# Fitting a minibinder to an acidic site on an RlpA-like barrel

This site combined exposed nonpolar side chains with a scattering of acidic groups, many of them on loops. A binder had to cover the greasy part while leaving each nearby carboxylate a polar partner or access to water. The target was an RlpA-like double-psi beta-barrel domain-containing protein from Suillineae, and the sequence used may be just one domain of it.

Target sequence: MYSLTTAFITLCAILPTTLATPTQPNGTVTTALERRITYTGEGTWYDNAITAGACGYQDSTSEATVAISTSLYGSGGYCDRYIQVTNTNTGQSATGLTRDECPFCDTYDLDMSPGLFEQLGTLSDGEIPISWQFI

Starting 75-residue minibinder: MRTTVTVDGKEYEVESDEDGNSIVVRLNGDEIPISEEDRAFIREAFARFKKKPGFKVDHLPKSQLRFFVRRVLRA

Backbone model:
Amino acid sequence: MYSLTTAFITLCAILPTTLATPTQPNGTVTTALERRITYTGEGTWYDNAITAGACGYQDSTSEATVAISTSLYGSGGYCDRYIQVTNTNTGQSATGLTRDECPFCDTYDLDMSPGLFEQLGTLSDGEIPISWQFI
Amino acid sequence: MRTTVTVDGKEYEVESDEDGNSIVVRLNGDEIPISEEDRAFIREAFARFKKKPGFKVDHLPKSQLRFFVRRVLRA
């Protein structure tokens, strides 16, 4: 029995470790609730480089950026948010960054930079059905 | 501004002043009625576009004009 009782009873004094969910480090916090919401709408593209966007950035057409409807946020706070967008015809997905406002968009429609839209389809498609969510 | 956009295979003419107060949508030369609700929406949309640095009415994206035409057609 001697060798069994030398069980070096490893005192794993396992204190309950509080696992804090890390706060996202930069800018707007996307809540777990917001990540559960999937929006559906139509996606289009525009030449986002003609003028600076509503967020004040001069982004290139190759950057994956998006204009989001005015009605979705009402008073702003839509700048510098990451979204995942899916073309529901093909299942292709991409990540975009909110950098502009689309005053003519319906609530859940997106107007994309060419660089974002090209990850989801071809520019000649013009308009694609999408689903998307904040990430 | 005066331009054309295609919605559901039909070509619409969109014409407006710089403020959206005189906006007109036409199909084959015939004006499509725009409700007062949609006129108020458009005036607000133009006001928001005018806040963008360097905005000119000729720079309105056709993609966004297509969204407006769809809205008017649902009325």

All structures and effects on binding here are computed predictions, presumably reasonable, and none was measured.

In the starting model, the binder's first helix placed Phe41, Ile42, Ala45, Phe46 and Phe49 around target Phe104. A connecting loop reached target Tyr46 and Ile50, and the second helix lay across target Thr44 and Cys105. Basic side chains from both helices and the loop paired with the target's acids.

## Round 1: alanine in place of Phe41, phenylalanine in place of Gln64

The binder carrying alanine in place of Phe41 and phenylalanine in place of Gln64 was predicted to fall far short of the current lead, the starting design, in binding the target. Both original residues had touched target Phe104, and Gln64 had also met target Cys102 and hydrogen-bonded to Asp111. The variant could not be placed reliably. Losing an aromatic contact or a partner for the acid could each account for this.

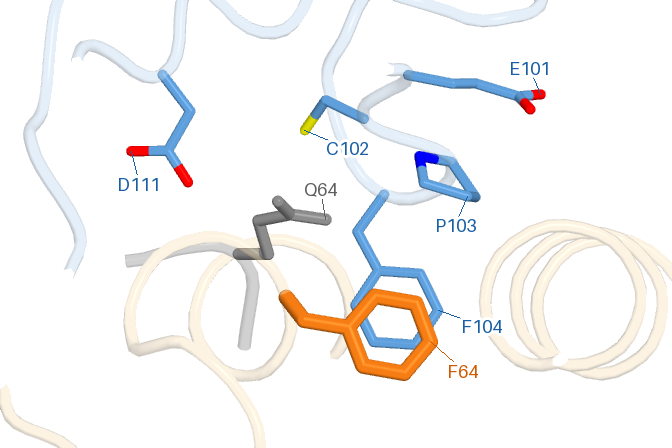
Phenylalanine (orange) in place of Gln64 (gray), overlaid on the earlier pose, with target Cys102, Phe104 and Asp111 among the residues in blue. The close-ups each come from a single predicted structure, whose polar contacts are dashed; some don't hold up in repeat predictions, and the text doesn't count them.

## Round 2: alanine in place of Pro53, serine in place of Phe68

Alanine in place of Pro53 with serine in place of Phe68 was, by prediction, a severe impairment, and no dependable pose emerged. The loop proline had only grazed target Thr51, and the second-helix phenylalanine had only grazed target Phe104. Such light contacts did not explain the loss; either residue may have supported the binder's own shape.

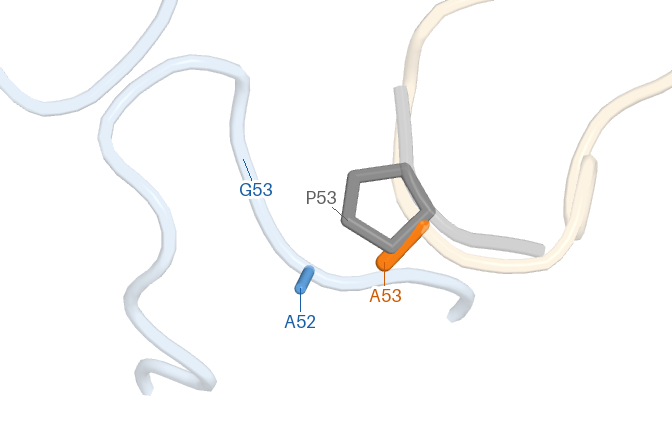
Alanine in place of Pro53, overlaid on the earlier pose beside target Ala52 and Gly53.

## Round 3: asparagine in place of Phe67, glycine in place of Arg74

With asparagine in place of Phe67 and glycine in place of Arg74, the modelled complex appeared far less stable than that of the current lead. On the second helix, Phe67 had covered target Glu42, Thr44, Cys105 and Asp109, while Arg74 had paired with target Asp106. The new arrangement was uncertain. Asparagine offers much less packing surface, and glycine lacks charge and tends to loosen helices, so either could have contributed.

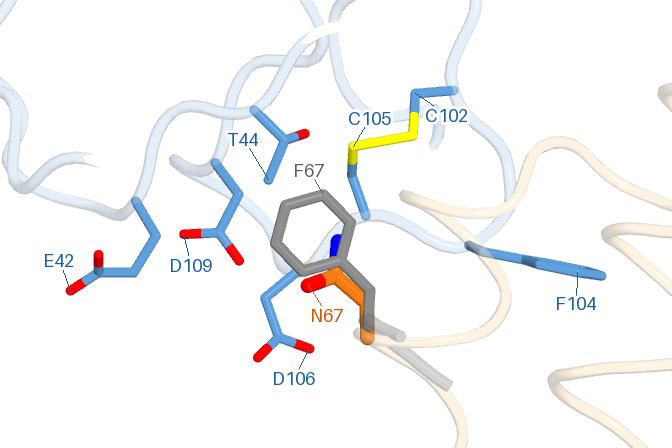
Asparagine in place of Phe67, overlaid on the earlier pose near target Glu42, Thr44, Cys105 and Asp109.

## Round 4: glutamine in place of Lys52, tryptophan in place of Arg70

With glutamine in place of Lys52 and tryptophan in place of Arg70, the binder was expected to grip the target far worse than the current lead. Lys52, in the loop, had formed a salt bridge with target Asp100 and a hydrogen bond to the target's Glu101 backbone. Arg70 had paired with target Glu127. No trustworthy pose remained, plausibly because both changes withdrew positive charge from an acidic surface.

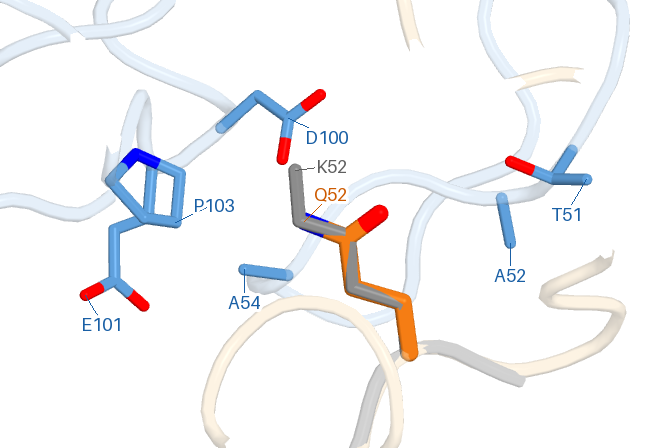
Glutamine in place of Lys52, overlaid on the earlier pose near target Asp100 and Glu101.

## Round 5: isoleucine in place of Phe68, lysine in place of Arg70

Isoleucine in place of Phe68 and lysine in place of Arg70 left predicted affinity about level with the current lead, and the pair was not kept. Ile68 rested against target Phe104, which the old ring had scarcely reached. Lys70 retained the bridge to target Glu127 and also reached Glu42, while binder Gln64 traded packing against target Cys102 for a hydrogen bond to the Phe104 backbone. Preserving nonpolar character and charge apparently sufficed.

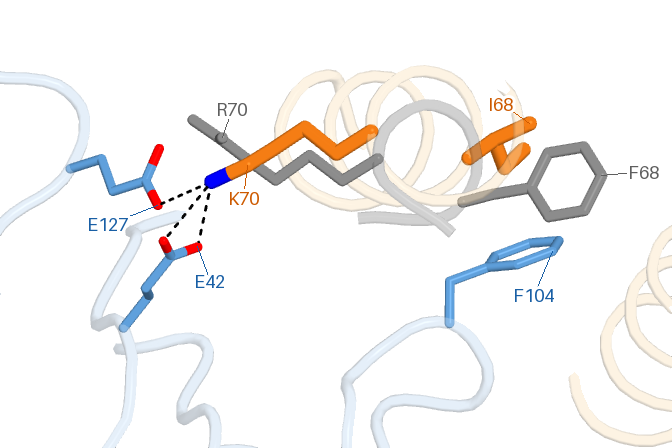
Lysine in place of Arg70 and isoleucine in place of Phe68, with target Glu42, Phe104 and Glu127.

## Round 6: tyrosine in place of Leu60

The binder carrying tyrosine in place of Leu60 matched the current lead in predicted binding and did not replace it. Tyrosine leaned on target Phe104 from the loop, as leucine had. Binder Lys52 gained packing against target Glu101 and Pro103, and binder Pro53 against target Ala54, but the extra contact brought no evident benefit.

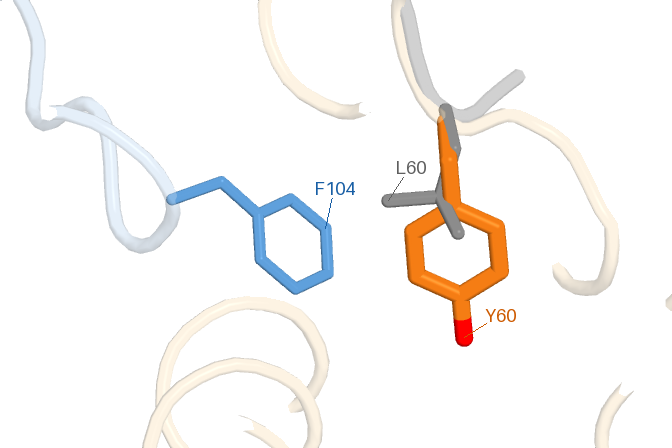
Tyrosine in place of Leu60, beside target Phe104.

## Round 7: valine in place of Leu60, methionine in place of Arg66

Valine in place of Leu60 with methionine in place of Arg66 was a probable large setback, leaving no credible bound model. Leu60 had lain against target Phe104, whereas Arg66 on the second helix had merely brushed target Gly126. Reduced packing or lost attraction to the acidic surface might have been responsible, but the contacts did not settle it.

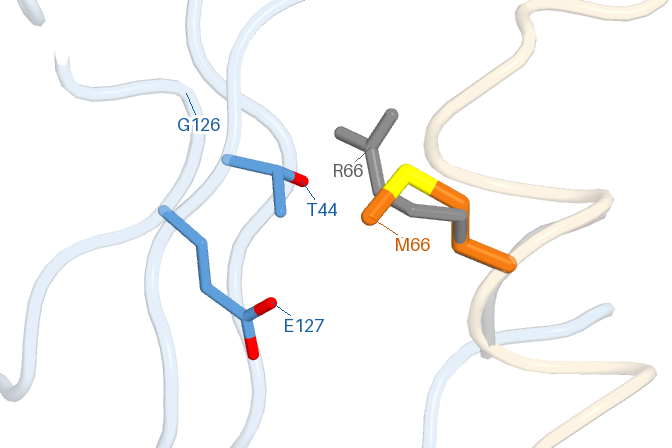
Methionine in place of Arg66, overlaid on the earlier pose near target Thr44, Gly126 and Glu127.

## Round 8: tyrosine in place of Ala45, isoleucine in place of Phe49

Carrying tyrosine in place of Ala45 and isoleucine in place of Phe49, the modelled complex appeared about as stable as that of the current lead, which was retained. Both original first-helix residues had contacted target Pro103 and Phe104. The binder now sat differently, with Tyr45 against target Phe104 and Ile49 lacking a consistent partner. A similar outcome thus concealed a different interface.

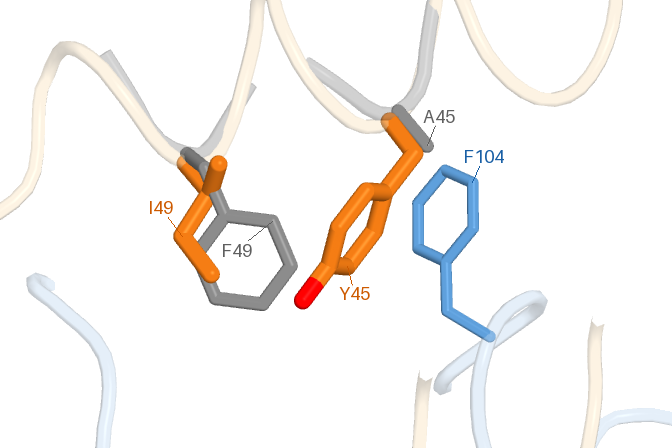
Tyrosine in place of Ala45 and isoleucine in place of Phe49 near target Phe104, with the old binder overlaid on the new pose.

## Round 9: tyrosine in place of Arg48, phenylalanine in place of Gln64

With tyrosine in place of Arg48 and phenylalanine in place of Gln64, the binder's predicted grip was far weaker than the current lead's, and its position was unresolved. Arg48 had stretched from the first helix over target Thr70, Glu101 and Pro103, forming a salt bridge with the glutamate. Tyrosine could not supply that charge, nor phenylalanine the hydrogen bond from Gln64 to target Asp111. As in round 1, Phe64 came with another change, so its own cost remained unknown.

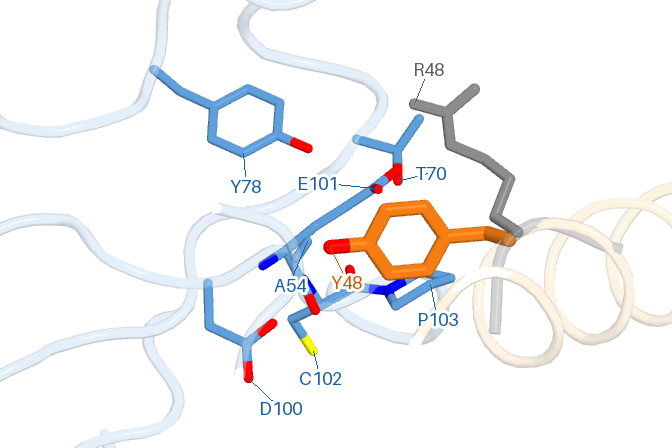
Tyrosine in place of Arg48, overlaid on the earlier pose near target Thr70, Glu101 and Pro103.

## Round 10: leucine in place of Ile42, lysine in place of Ala45

Leucine in place of Ile42 and lysine in place of Ala45 compromised predicted affinity relative to the current lead. Both positions kept their packing partners, and Lys45 added a hydrogen bond to the target's Pro103 backbone. Binder His59 also reached target Thr51, and Gln64 bonded to the target's Phe104 backbone. However, binder Leu60, Phe67 and Arg71 lost contact with target Phe104, Asp109 and Asp106, respectively. Accommodating the new side chains may have strained the fit elsewhere.

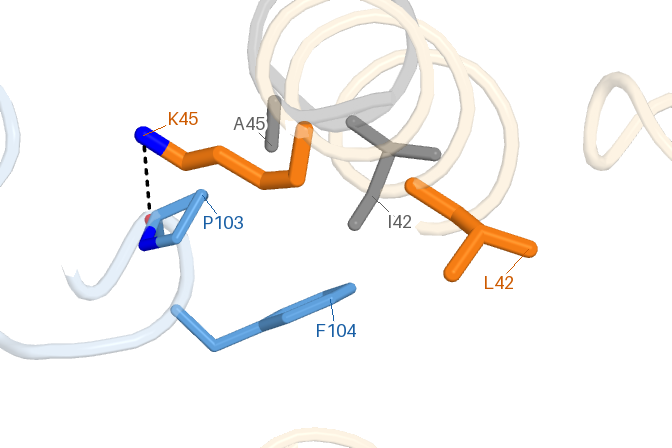
Lysine in place of Ala45 and leucine in place of Ile42, with target Pro103 and Phe104.

## Round 11: alanine in place of Ile42

The binder carrying alanine in place of Ile42 far outperformed the current lead in predicted binding and took its place. Isoleucine had pressed against target Phe104, whereas alanine hardly reached it, and binder Leu60 also lost contact with that ring. These losses did not explain the gain. Possibly the smaller side chain relieved crowding, or alanine's strong preference for helices steadied the first helix.

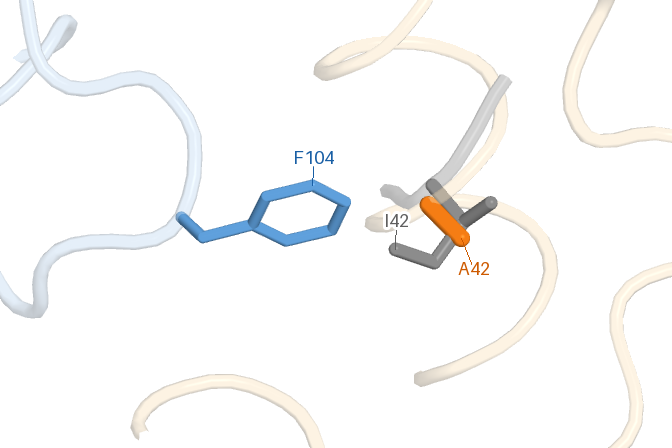
Alanine in place of Ile42, beside target Phe104.

## Round 12: asparagine in place of His59, lysine in place of Arg70

Asparagine in place of His59 with lysine in place of Arg70 was a probable improvement on the current lead, and both were carried forward. Asn59 kept the loop's contact with target Ile50, and Lys70 kept the salt bridge with target Glu127, which binder Arg66 now joined. That added pairing may have helped, although neither change was tested alone.

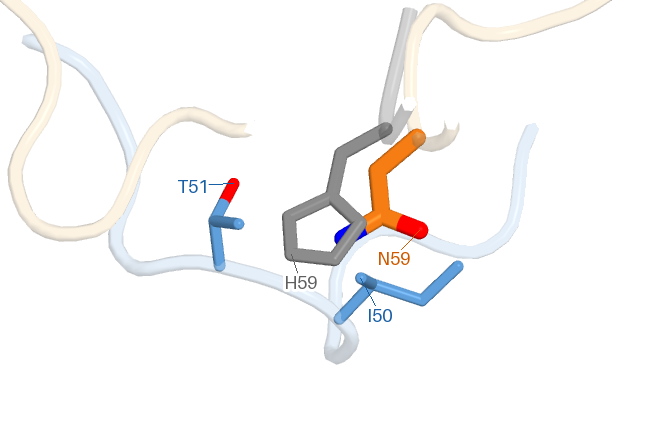
Asparagine in place of His59, with target Ile50 and Thr51.

## Round 13: alanine in place of Leu27

With alanine in place of Leu27, the computed complex appeared about as stable as that of the current lead, and the change was set aside. Neither side chain at this loop position made lasting contact with the target, consistent with the neutral result.

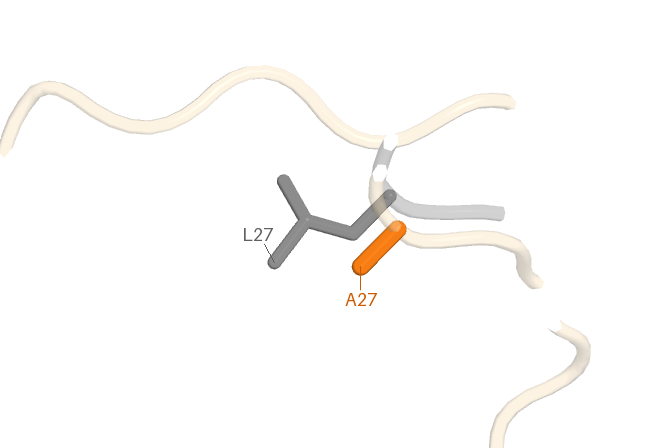
Alanine in place of Leu27, with no target residue near enough to draw.

## Round 14: alanine in place of Ser63

With alanine in place of Ser63, the binder was predicted to hold the target less well than the current lead. Early in the second helix, serine had hydrogen-bonded to target Asp111 and the backbone of target Trp45. Alanine only rested against target Thr44. Since the change removed just a hydroxyl, those hydrogen bonds probably accounted for the difference.

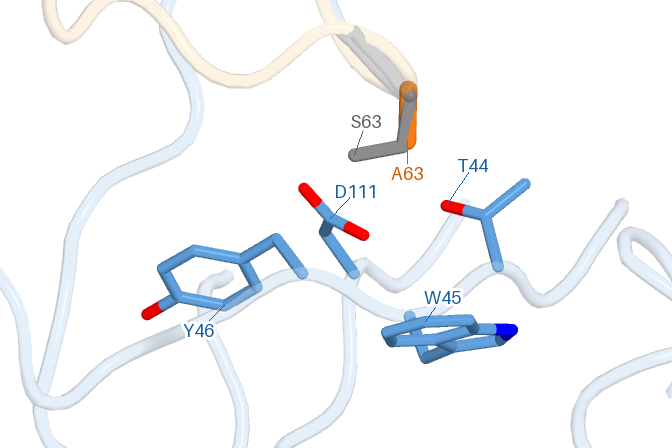
Alanine in place of Ser63, with target Thr44, Trp45, Tyr46 and Asp111.

## Round 15: serine in place of Gly54, valine in place of Leu60

Serine in place of Gly54 and valine in place of Leu60 boosted predicted affinity, and this variant became the current lead. Ser54 skimmed target Thr51 as glycine had, and Val60 lightly touched target Phe104, from which leucine had withdrawn. These faint contacts explained little, though the pair may have stiffened the loop. Val60 had also featured in the poor result of round 7, suggesting that the accompanying change or the surrounding sequence mattered.

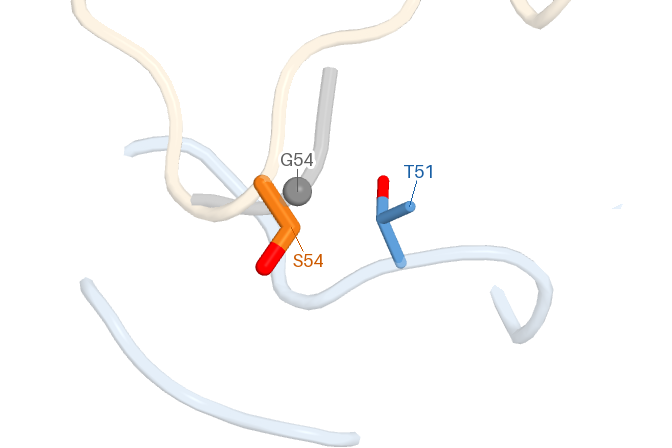
Serine in place of Gly54, beside target Thr51.

## Round 16: tryptophan in place of Ala45, isoleucine in place of Phe46

The binder carrying tryptophan in place of Ala45 and isoleucine in place of Phe46 greatly underperformed the current lead in predicted binding. In an altered pose, Trp45 met target Phe104 but lost alanine's contact with target Pro103, and Ile46 gave up the old ring's packing against Phe104. Bulk at position 45 may have displaced the helix, but round 8 had tolerated a large residue and a new pose, so the missing Phe46 ring could also have mattered.

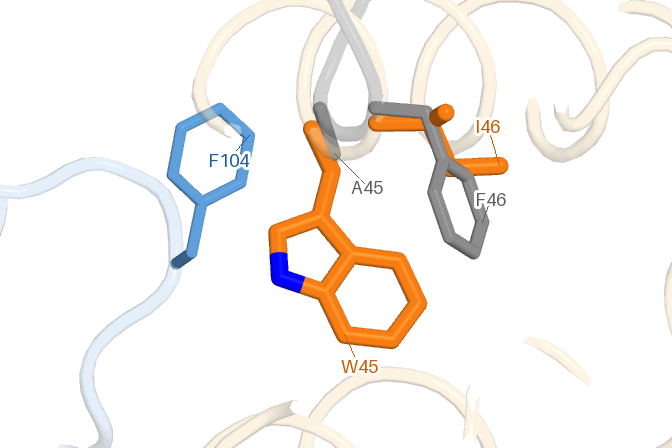
Tryptophan in place of Ala45 and isoleucine in place of Phe46 near target Phe104, with the old binder overlaid on the new pose.

## Round 17: methionine in place of Lys70

Methionine in place of Lys70 was a probable major impairment relative to the current lead. The salt bridge to target Glu127 vanished, methionine found no stable partner, and binder Arg71 lost its bridge to target Asp106. Methionine is about as long as lysine but neutral, which pointed to charge as the requirement. That inference also fitted the tolerance of both arginine and lysine, and the poor showing of the variant containing Trp70.

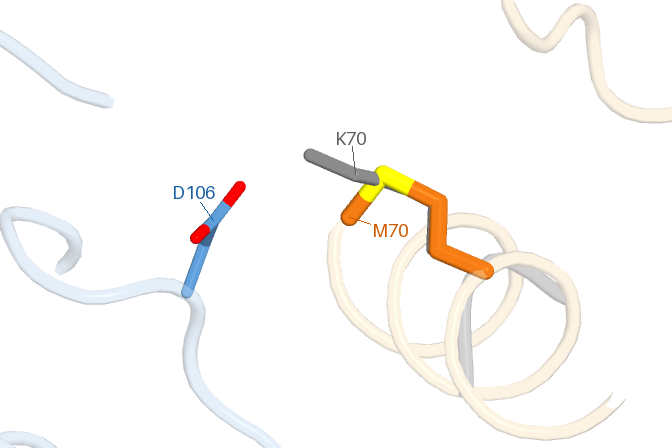
Methionine in place of Lys70, with target Asp106 and the old binder overlaid on the new pose.

## The resulting design and what the site asked of it

The best design overall came from round 15 and ranked far above the start, with a confidently predicted interface. It carried alanine in place of Ile42, serine in place of Gly54, asparagine in place of His59, valine in place of Leu60 and lysine in place of Arg70.

Final sequence: MRTTVTVDGKEYEVESDEDGNSIVVRLNGDEIPISEEDRAFAREAFARFKKKPSFKVDNVPKSQLRFFVKRVLRA

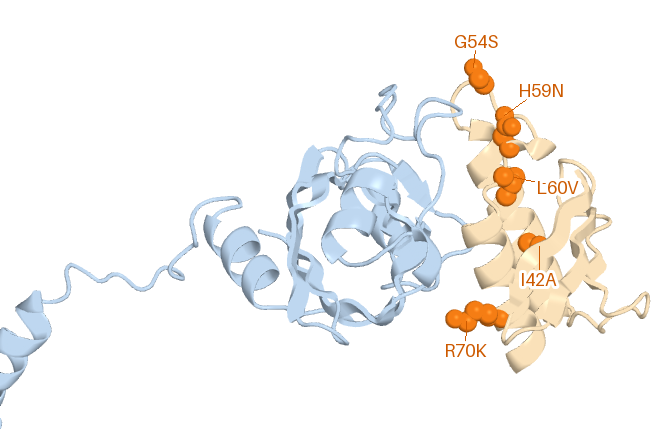
The whole final complex, with the target pale blue, the binder pale orange and side chains that differ from the start as orange spheres.

The predictions favored a nonpolar enclosure for target Phe104, built from binder Phe41, Ala45, Phe46, Phe49, Leu65, Phe67 and Phe68, with Phe67 also spreading over the target's Glu42 and Thr44. Position 42 did much better with alanine than with isoleucine. In the binder's loop, Ser54, Asn59 and Val60 were favored, though only as members of paired changes.

Around that enclosure, the models favored hydrogen-bonding side chains at binder positions 63 and 64 for target Asp111, and positive charges facing the other acids. Binder Arg48 met target Glu101, Lys52 met target Asp100, Arg66 and Lys70 met target Glu127, and Arg71 and Arg74 met target Asp106. Single changes supported the hydroxyl at 63 and the charge at 70; the case for the others rested on paired changes or modelled contacts. The predictions argued against removing these polar partners or swapping interface phenylalanines for small side chains, and no variant that enlarged Ala45 came out ahead.